A binder for this site, on an AAA family ATPase from Pseudactinotalea, has to hold a largely nonpolar surface. Leucine, valine, alanine and proline side chains, mostly on helices, offer few charges to pair with, and the polar groups among them must either find a partner or stay in water. The problem is to cover this surface closely with the side chains of an 80-residue minibinder. All structures and outcomes described here are predicted by a model, and none has been measured.

Target sequence: MQMRYVLGAPGVGKSTVLPLLTERLPGWVVLDWDWLMPAAMGLAGRPVREHQELWQPYAELVRSVLSGLGSVPVLLATVCTPQELDPGQGWPTGEWLLLDCDDEERVRRLSSRGGPEAGVLAALADAAEYRALGLPCIDTGRRDVAEVLDAVAVWARPQTMPADRA

Starting binder: HEFDLEDWVKALNIVMKFQGELAEFVEEDGDDEDLMELLERFEEALEEKTGLSEEQVENAVIIVVIIILILRNQRRRRRR

Predicted complex (target, then binder):
Amino acid sequence: MQMRYVLGAPGVGKSTVLPLLTERLPGWVVLDWDWLMPAAMGLAGRPVREHQELWQPYAELVRSVLSGLGSVPVLLATVCTPQELDPGQGWPTGEWLLLDCDDEERVRRLSSRGGPEAGVLAALADAAEYRALGLPCIDTGRRDVAEVLDAVAVWARPQTMPADRA
Amino acid sequence: HEFDLEDWVKALNIVMKFQGELAEFVEEDGDDEDLMELLERFEEALEEKTGLSEEQVENAVIIVVIIILILRNQRRRRRR
């Protein structure tokens, strides 16, 4: 399985980019970690991410869905770090990309959605943590949507082999 | 109405066990009647093994439907 992980804290623009990305990556399946989360939260009647006993079975469900996709290339947008989706825990080995924007832009985007201040602070803390991981990064605050899509698609595709140039 | 961790975990495990049937339904271009029969078997498995309320069962069905949509998208991608 060709696997690509796209990490981004809330407010970075993943929800805008992901639906459009499927058209830039023909033959790929584009998934969002959060697609099953609202129903899983509804089933639990409580948040899943803050409770390890809920987070682990949810993560296993997502991993099980990935394993059912066979050999098709997959891009997974996530808020989980490489340490959390470790190949030693049965996650597919893949390349990681960070989507990021500066704190001022993130606050502006999250505030326009009317979310609670505590959620904004948590998103800023997550963003700071993700920046420290040293991943390749695409800045979504300095690029329009088309530029972000192009950059992600170029990153996701396999590189041309040297033999192709010979 | 009342949260039960064991029932929640069982529900997710039942979803995972059904993934093979979901994949077959998609590969065989199952129709609405096939879907209704599949969902009925899934709901019966939930009723047998869990104490989930009707509202909780609806959320579990939503998870199954989303997985079906993912599998349909994967099949569409293979045919291109």

The binder meets the target mainly through its first and third helices. Each step mutates the baseline, meaning the best design so far, and is compared with it. Mutations always refer to binder residues.

Step 1 combines I63M and I70V in the third helix, where I63 touches target A39 and I70 lies against target L31, W35 and V65. The pair is computed to be unfavorable. M63 reaches further, adding target A40 and L43, but V70 keeps only L31. Shortening position 70 may cost more packing than methionine supplies, although the two effects are not separated.

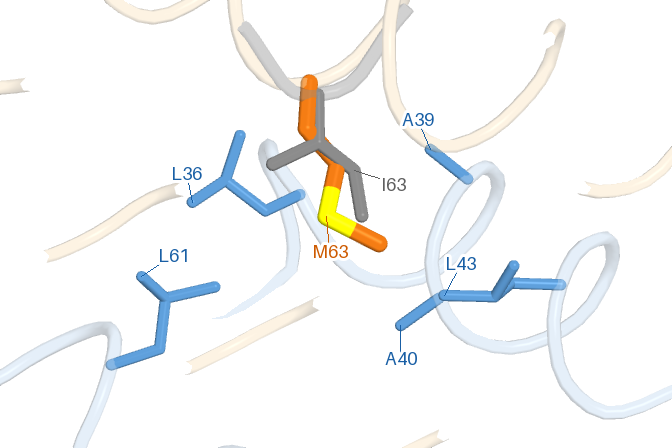
I63M beside target L36, A39, A40, L43 and L61, with the old side chain gray, the new one orange and target residues blue. Throughout, dashed lines are the polar contacts of just the one model drawn; the description keeps to bonds found in a majority of the models.

In step 2, L5Q alters a first-helix leucine resting on target E53, and N73Y a third-helix asparagine that only grazes target V29. The result is computed to be strongly unfavorable. The variant has no reliably predicted placement on the target, so its contacts cannot explain why.

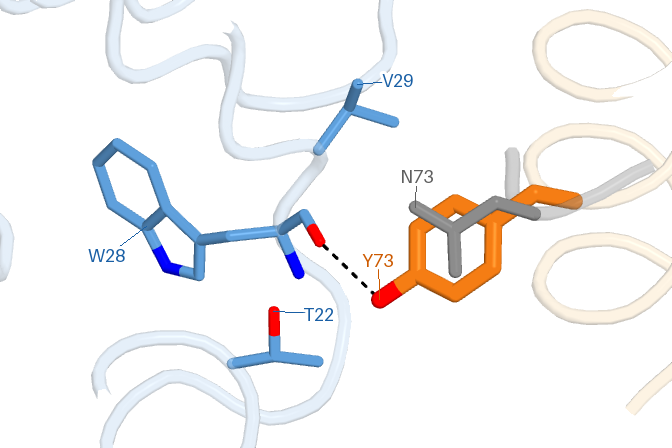
N73Y with target T22, W28 and V29.

Step 3 pairs I63L, at the contact with target A39, with Q74L. Binder Q74 touches target V29, L69 and V72 and hydrogen-bonds to the L69 backbone. This combination is computed to be highly unfavorable. L63 adds target L36 and L61, while L74 keeps the packing without the hydrogen bond, and binder Q19 and R77 lose some contacts. The leucines may shift how the helices sit.

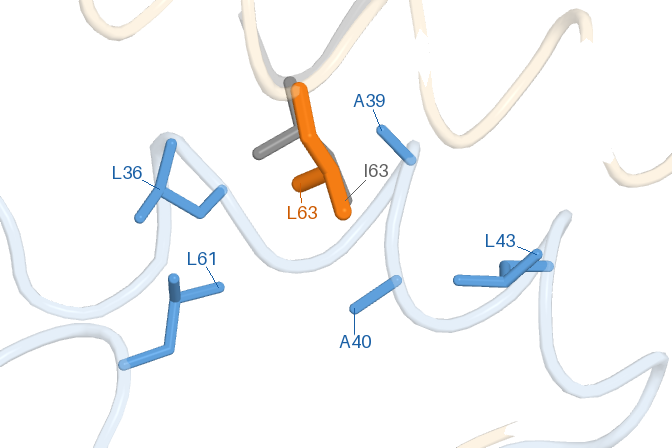
I63L among target L36, A39, A40, L43 and L61.

F3L and L52Q, in step 4, change two loop residues: F3 lies on target A44, R46 and L54, and L52 on target L43. Together they are computed to be very unfavorable, and the binder's position becomes uncertain. A smaller side chain at one site and a polar one at the other plausibly leave this nonpolar patch less well covered.

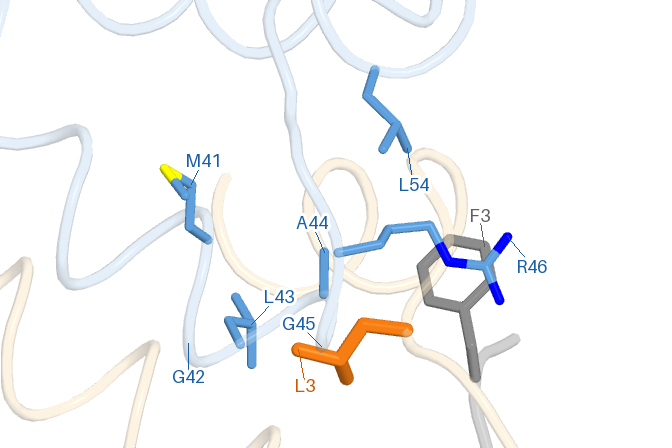
F3L, laid onto the baseline pose, near target L43, A44, R46 and L54.

Step 5 introduces L5H and V15W along the first helix, replacing residues that contact target E53 and L61, respectively. The change is computed to be markedly unfavorable. No dependable complex emerges, though tryptophan may simply be too large for the space that valine fills.

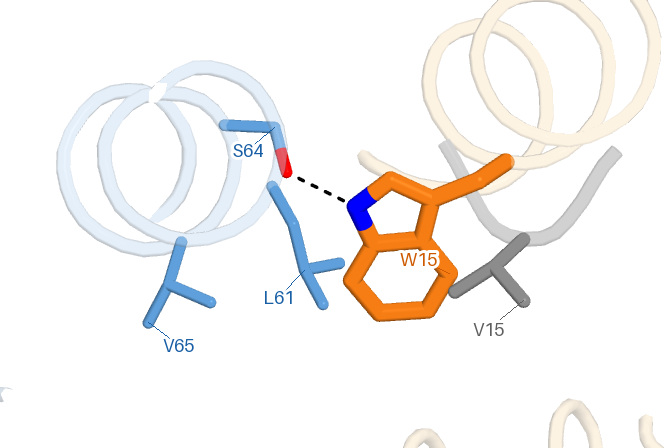
V15W facing target L61, S64 and V65.

In step 6, I63M returns at the contact with target A39, now with F3E, which replaces the ring on target A44, R46 and L54. This pairing is computed to be strongly unfavorable. M63 touches target L36, A39, A40 and L43, but E3 finds no lasting partner, despite the nearby arginine. Since methionine came with a smaller setback in step 1, the lost aromatic packing is the likelier cause.

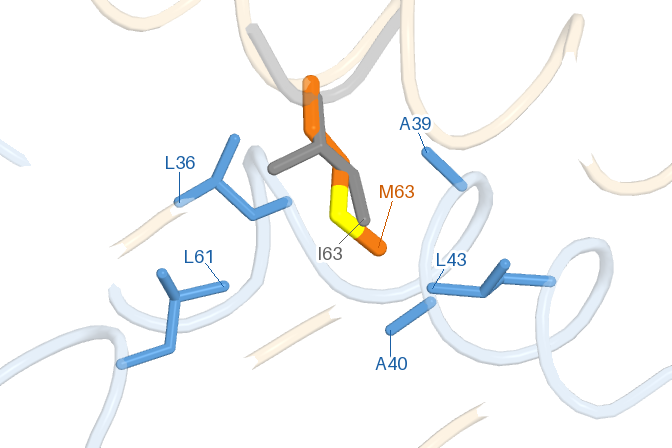
I63M with target L36, A39, A40, L43 and L61.

Step 7 shortens two third-helix residues through Q56N and I66V. Q56 touches target L43 and hydrogen-bonds to its backbone, and I66 rests on target W35 and L36. The shorter pair is computed to be heavily unfavorable. Both keep their packing partners, but N56 loses the hydrogen bond, presumably for lack of reach. Binder N59 gains a bond to the target G42 backbone, while binder I70 slips off target V65.

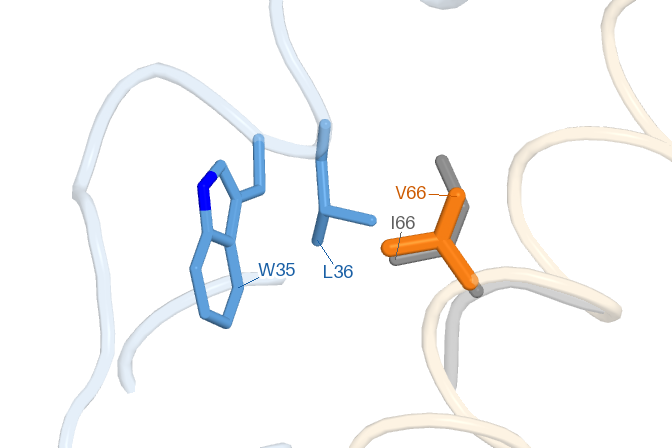
I66V against target W35 and L36.

Step 8 makes L5R, opposite target E53, and Q19I, where the glutamine hydrogen-bonds to target S64 and touches S64 and V65. The outcome is computed to be very unfavorable. R5 contacts the glutamate without forming a salt bridge, and I19 retains the packing but cannot bond to the serine, whose hydroxyl may be left poorly satisfied. Binder V9 also loses target P57.

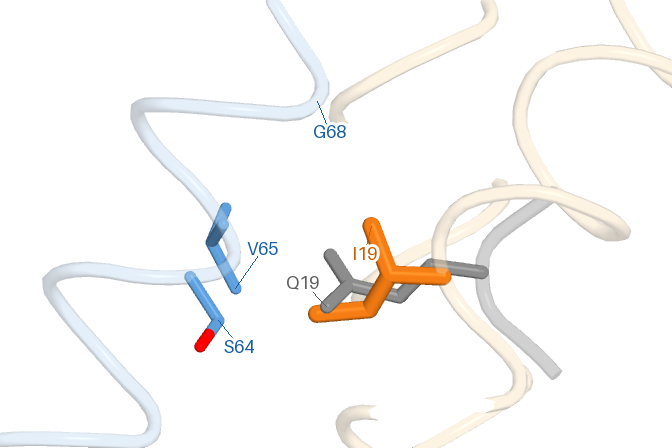
Q19I beside target S64, V65 and G68.

V15L and I67M follow in step 9, at residues that touch target L61 and V65, respectively. Although chemically conservative, they are computed to be highly unfavorable. M67 stays on V65, but L15 only brushes target L43 and L61, and binder Q19 loses its bond to target S64. Shape, as well as hydrophobicity, seems to matter here.

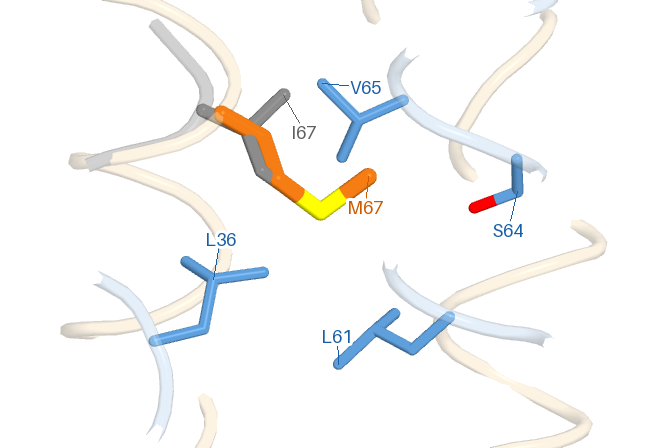
I67M near target L36, L61, S64 and V65.

Step 10 joins Q56Y, at the backbone hydrogen bond to target L43, with I62K, at a contact with target A39. These mutations are computed to be strongly unfavorable, leaving no trustworthy binding mode. Tyrosine is unlikely to reproduce the glutamine's bonding geometry, and lysine brings charge to a methyl group.

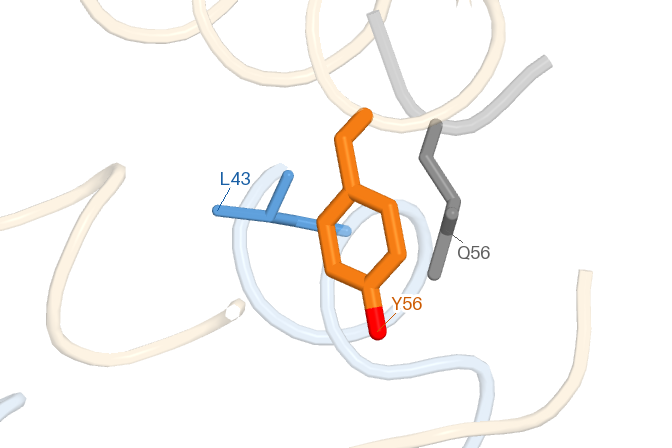
Q56Y next to target L43.

In step 11, L12V changes the leucine on target P57, and N59L the asparagine on target G42 and L43. The variant is computed to be markedly unfavorable, and the model cannot place it with confidence. Valine may fall short of the proline, or leucine may suit the exposed backbone around the glycine poorly.

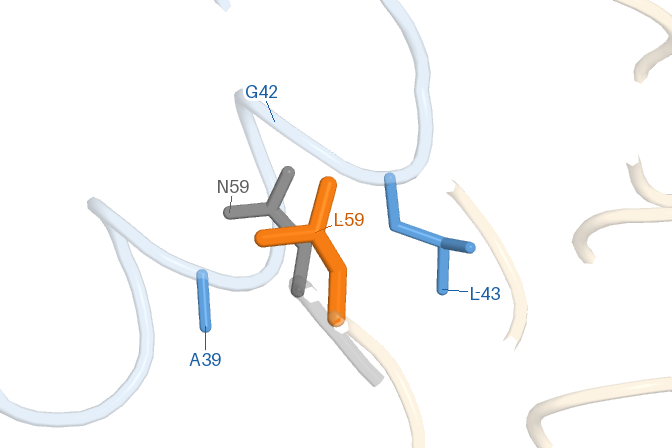
N59L with target A39, G42 and L43.

Step 12 applies I62P and I67F to the third-helix isoleucines touching target A39 and V65. Their joint effect is computed to be very unfavorable, with no settled arrangement of the chains. Proline lacks the amide hydrogen that a helix needs and probably distorts this one, while phenylalanine may crowd the interface.

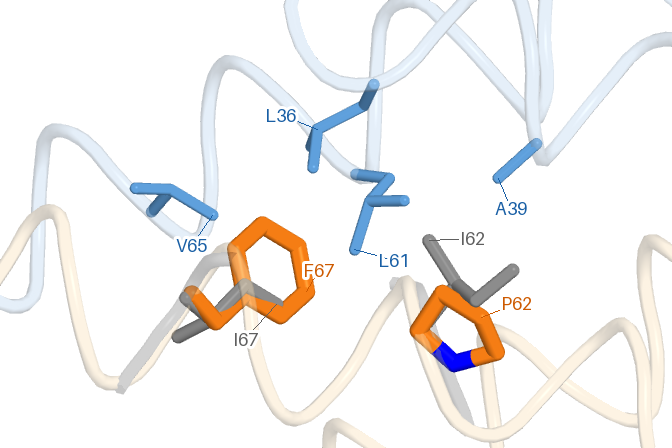
I67F and I62P, laid onto the baseline pose, with target L36, A39, L61 and V65.

Step 13 combines W8R and N59Y. Binder W8, in the first helix, hydrogen-bonds to the target A40 backbone and packs against target L43, A44, L54, P57 and Y58; binder N59 touches target G42 and L43. The exchange is computed to be severely unfavorable. No credible complex is predicted, but placing a charge in such a nonpolar pocket is a likely contributor.

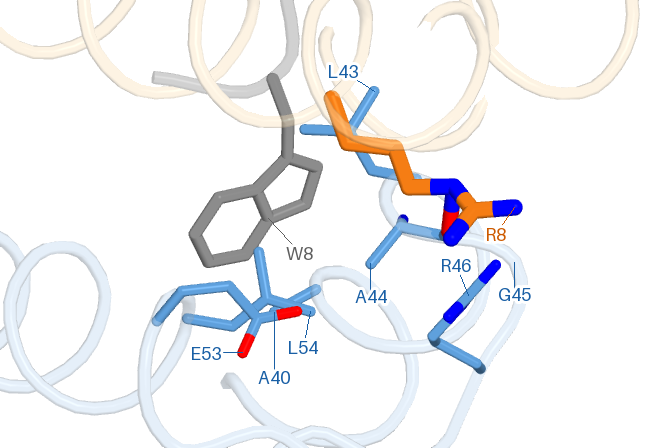
W8R near target A40, L43, A44, E53 and L54.

Step 14 changes the same pocket tryptophan through W8F, alongside K49G in the second helix, where the lysine has no stable target contact. This pair is computed to be favorable, and both mutations enter the baseline. F8 packs against target A40, L43, A44, L54 and P57, giving up the hydrogen bond and Y58. G49 remains out of contact, and binder A11 now touches target L43. The smaller ring may seat more comfortably, but glycine could also help the chain turn toward the following loop, so neither earns sole credit.

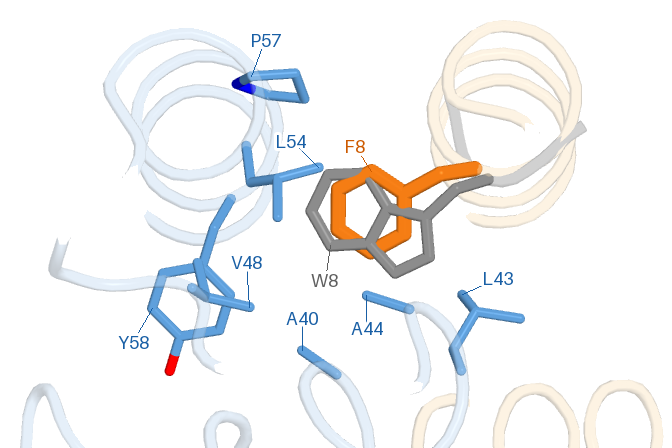
W8F among target A40, L43, A44, L54, P57 and Y58.

On this baseline, step 15 adds L12F and L52M, replacing the leucines on target P57 and L43. The addition is computed to be strongly unfavorable, and the binder's placement is again unresolved. Smaller and larger residues at position 12 have now both accompanied setbacks, which suggests a snug fit, although each came with another mutation.

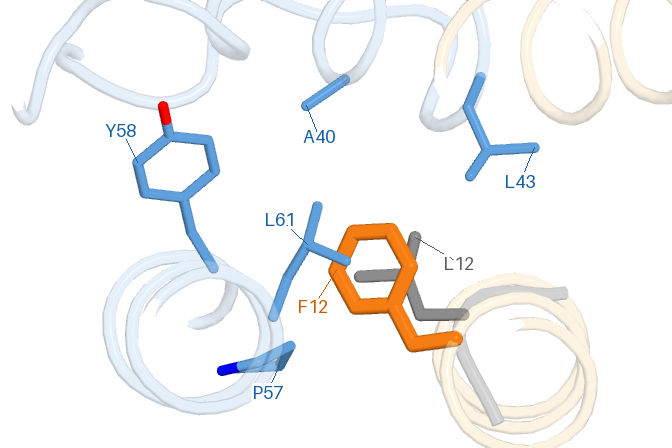
L12F with target A40, L43, P57, Y58 and L61.

Step 16 brings Q74A and R77I to the end of the third helix. Q74 bonds to the target L69 backbone and touches target V29, L69 and V72, while R77 hydrogen-bonds to target T22 and lies across T22, G27, W28 and V29. The two are computed to be favorable and are carried forward. A74 barely reaches its former partners, and I77 packs on target G27, W28 and V29 without hydrogen bonds. In the resulting complex, binder R78 bonds to the target L69 backbone and touches V72. Alanine may make room for this neighbor while isoleucine covers the nonpolar strand, so the bonds from positions 74 and 77 appear replaceable.

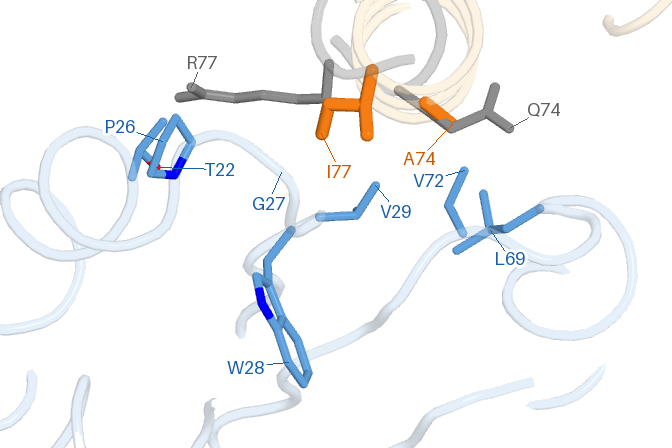
R77I and Q74A with target T22, G27, W28, V29, L69 and V72.

The best design overall carries W8F, K49G, Q74A and R77I. It is computed to be far more favorable than the starting binder, and its interface is predicted with confidence.

Final binder: HEFDLEDFVKALNIVMKFQGELAEFVEEDGDDEDLMELLERFEEALEEGTGLSEEQVENAVIIVVIIILILRNARRIRRR

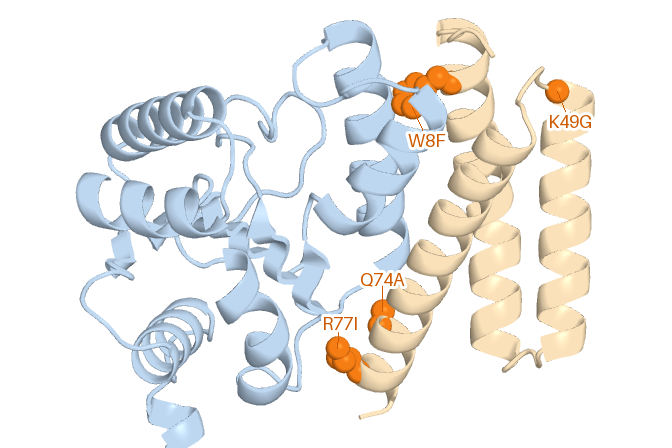
The whole final complex, with the target pale blue, the binder pale orange and side chains that differ from the start as orange spheres.

The predictions favor closely fitted nonpolar side chains on this target, with the caution that every mutation was tested in a pair. Aromatic rings at binder positions 3 and 8 cover the region around target A44 and L54, with phenylalanine at both in the best design. Binder L12 and V15 suit target P57 and L61, and isoleucines at 62, 63, 66, 67 and 70 cover the surface formed by target L31, W35, L36, A39 and V65. At the far end, a small residue at 74 is favored together with isoleucine at 77, against target W28 and V29.

The polar contacts worth keeping appear to be binder Q19 to target S64 and binder Q56 to the target L43 backbone, with binder R78 meeting the L69 backbone at the edge. The predictions argue against charges on the nonpolar patches, proline within the third helix, shortened isoleucines along that helix, and bulky rings at binder positions 12, 15 and 67.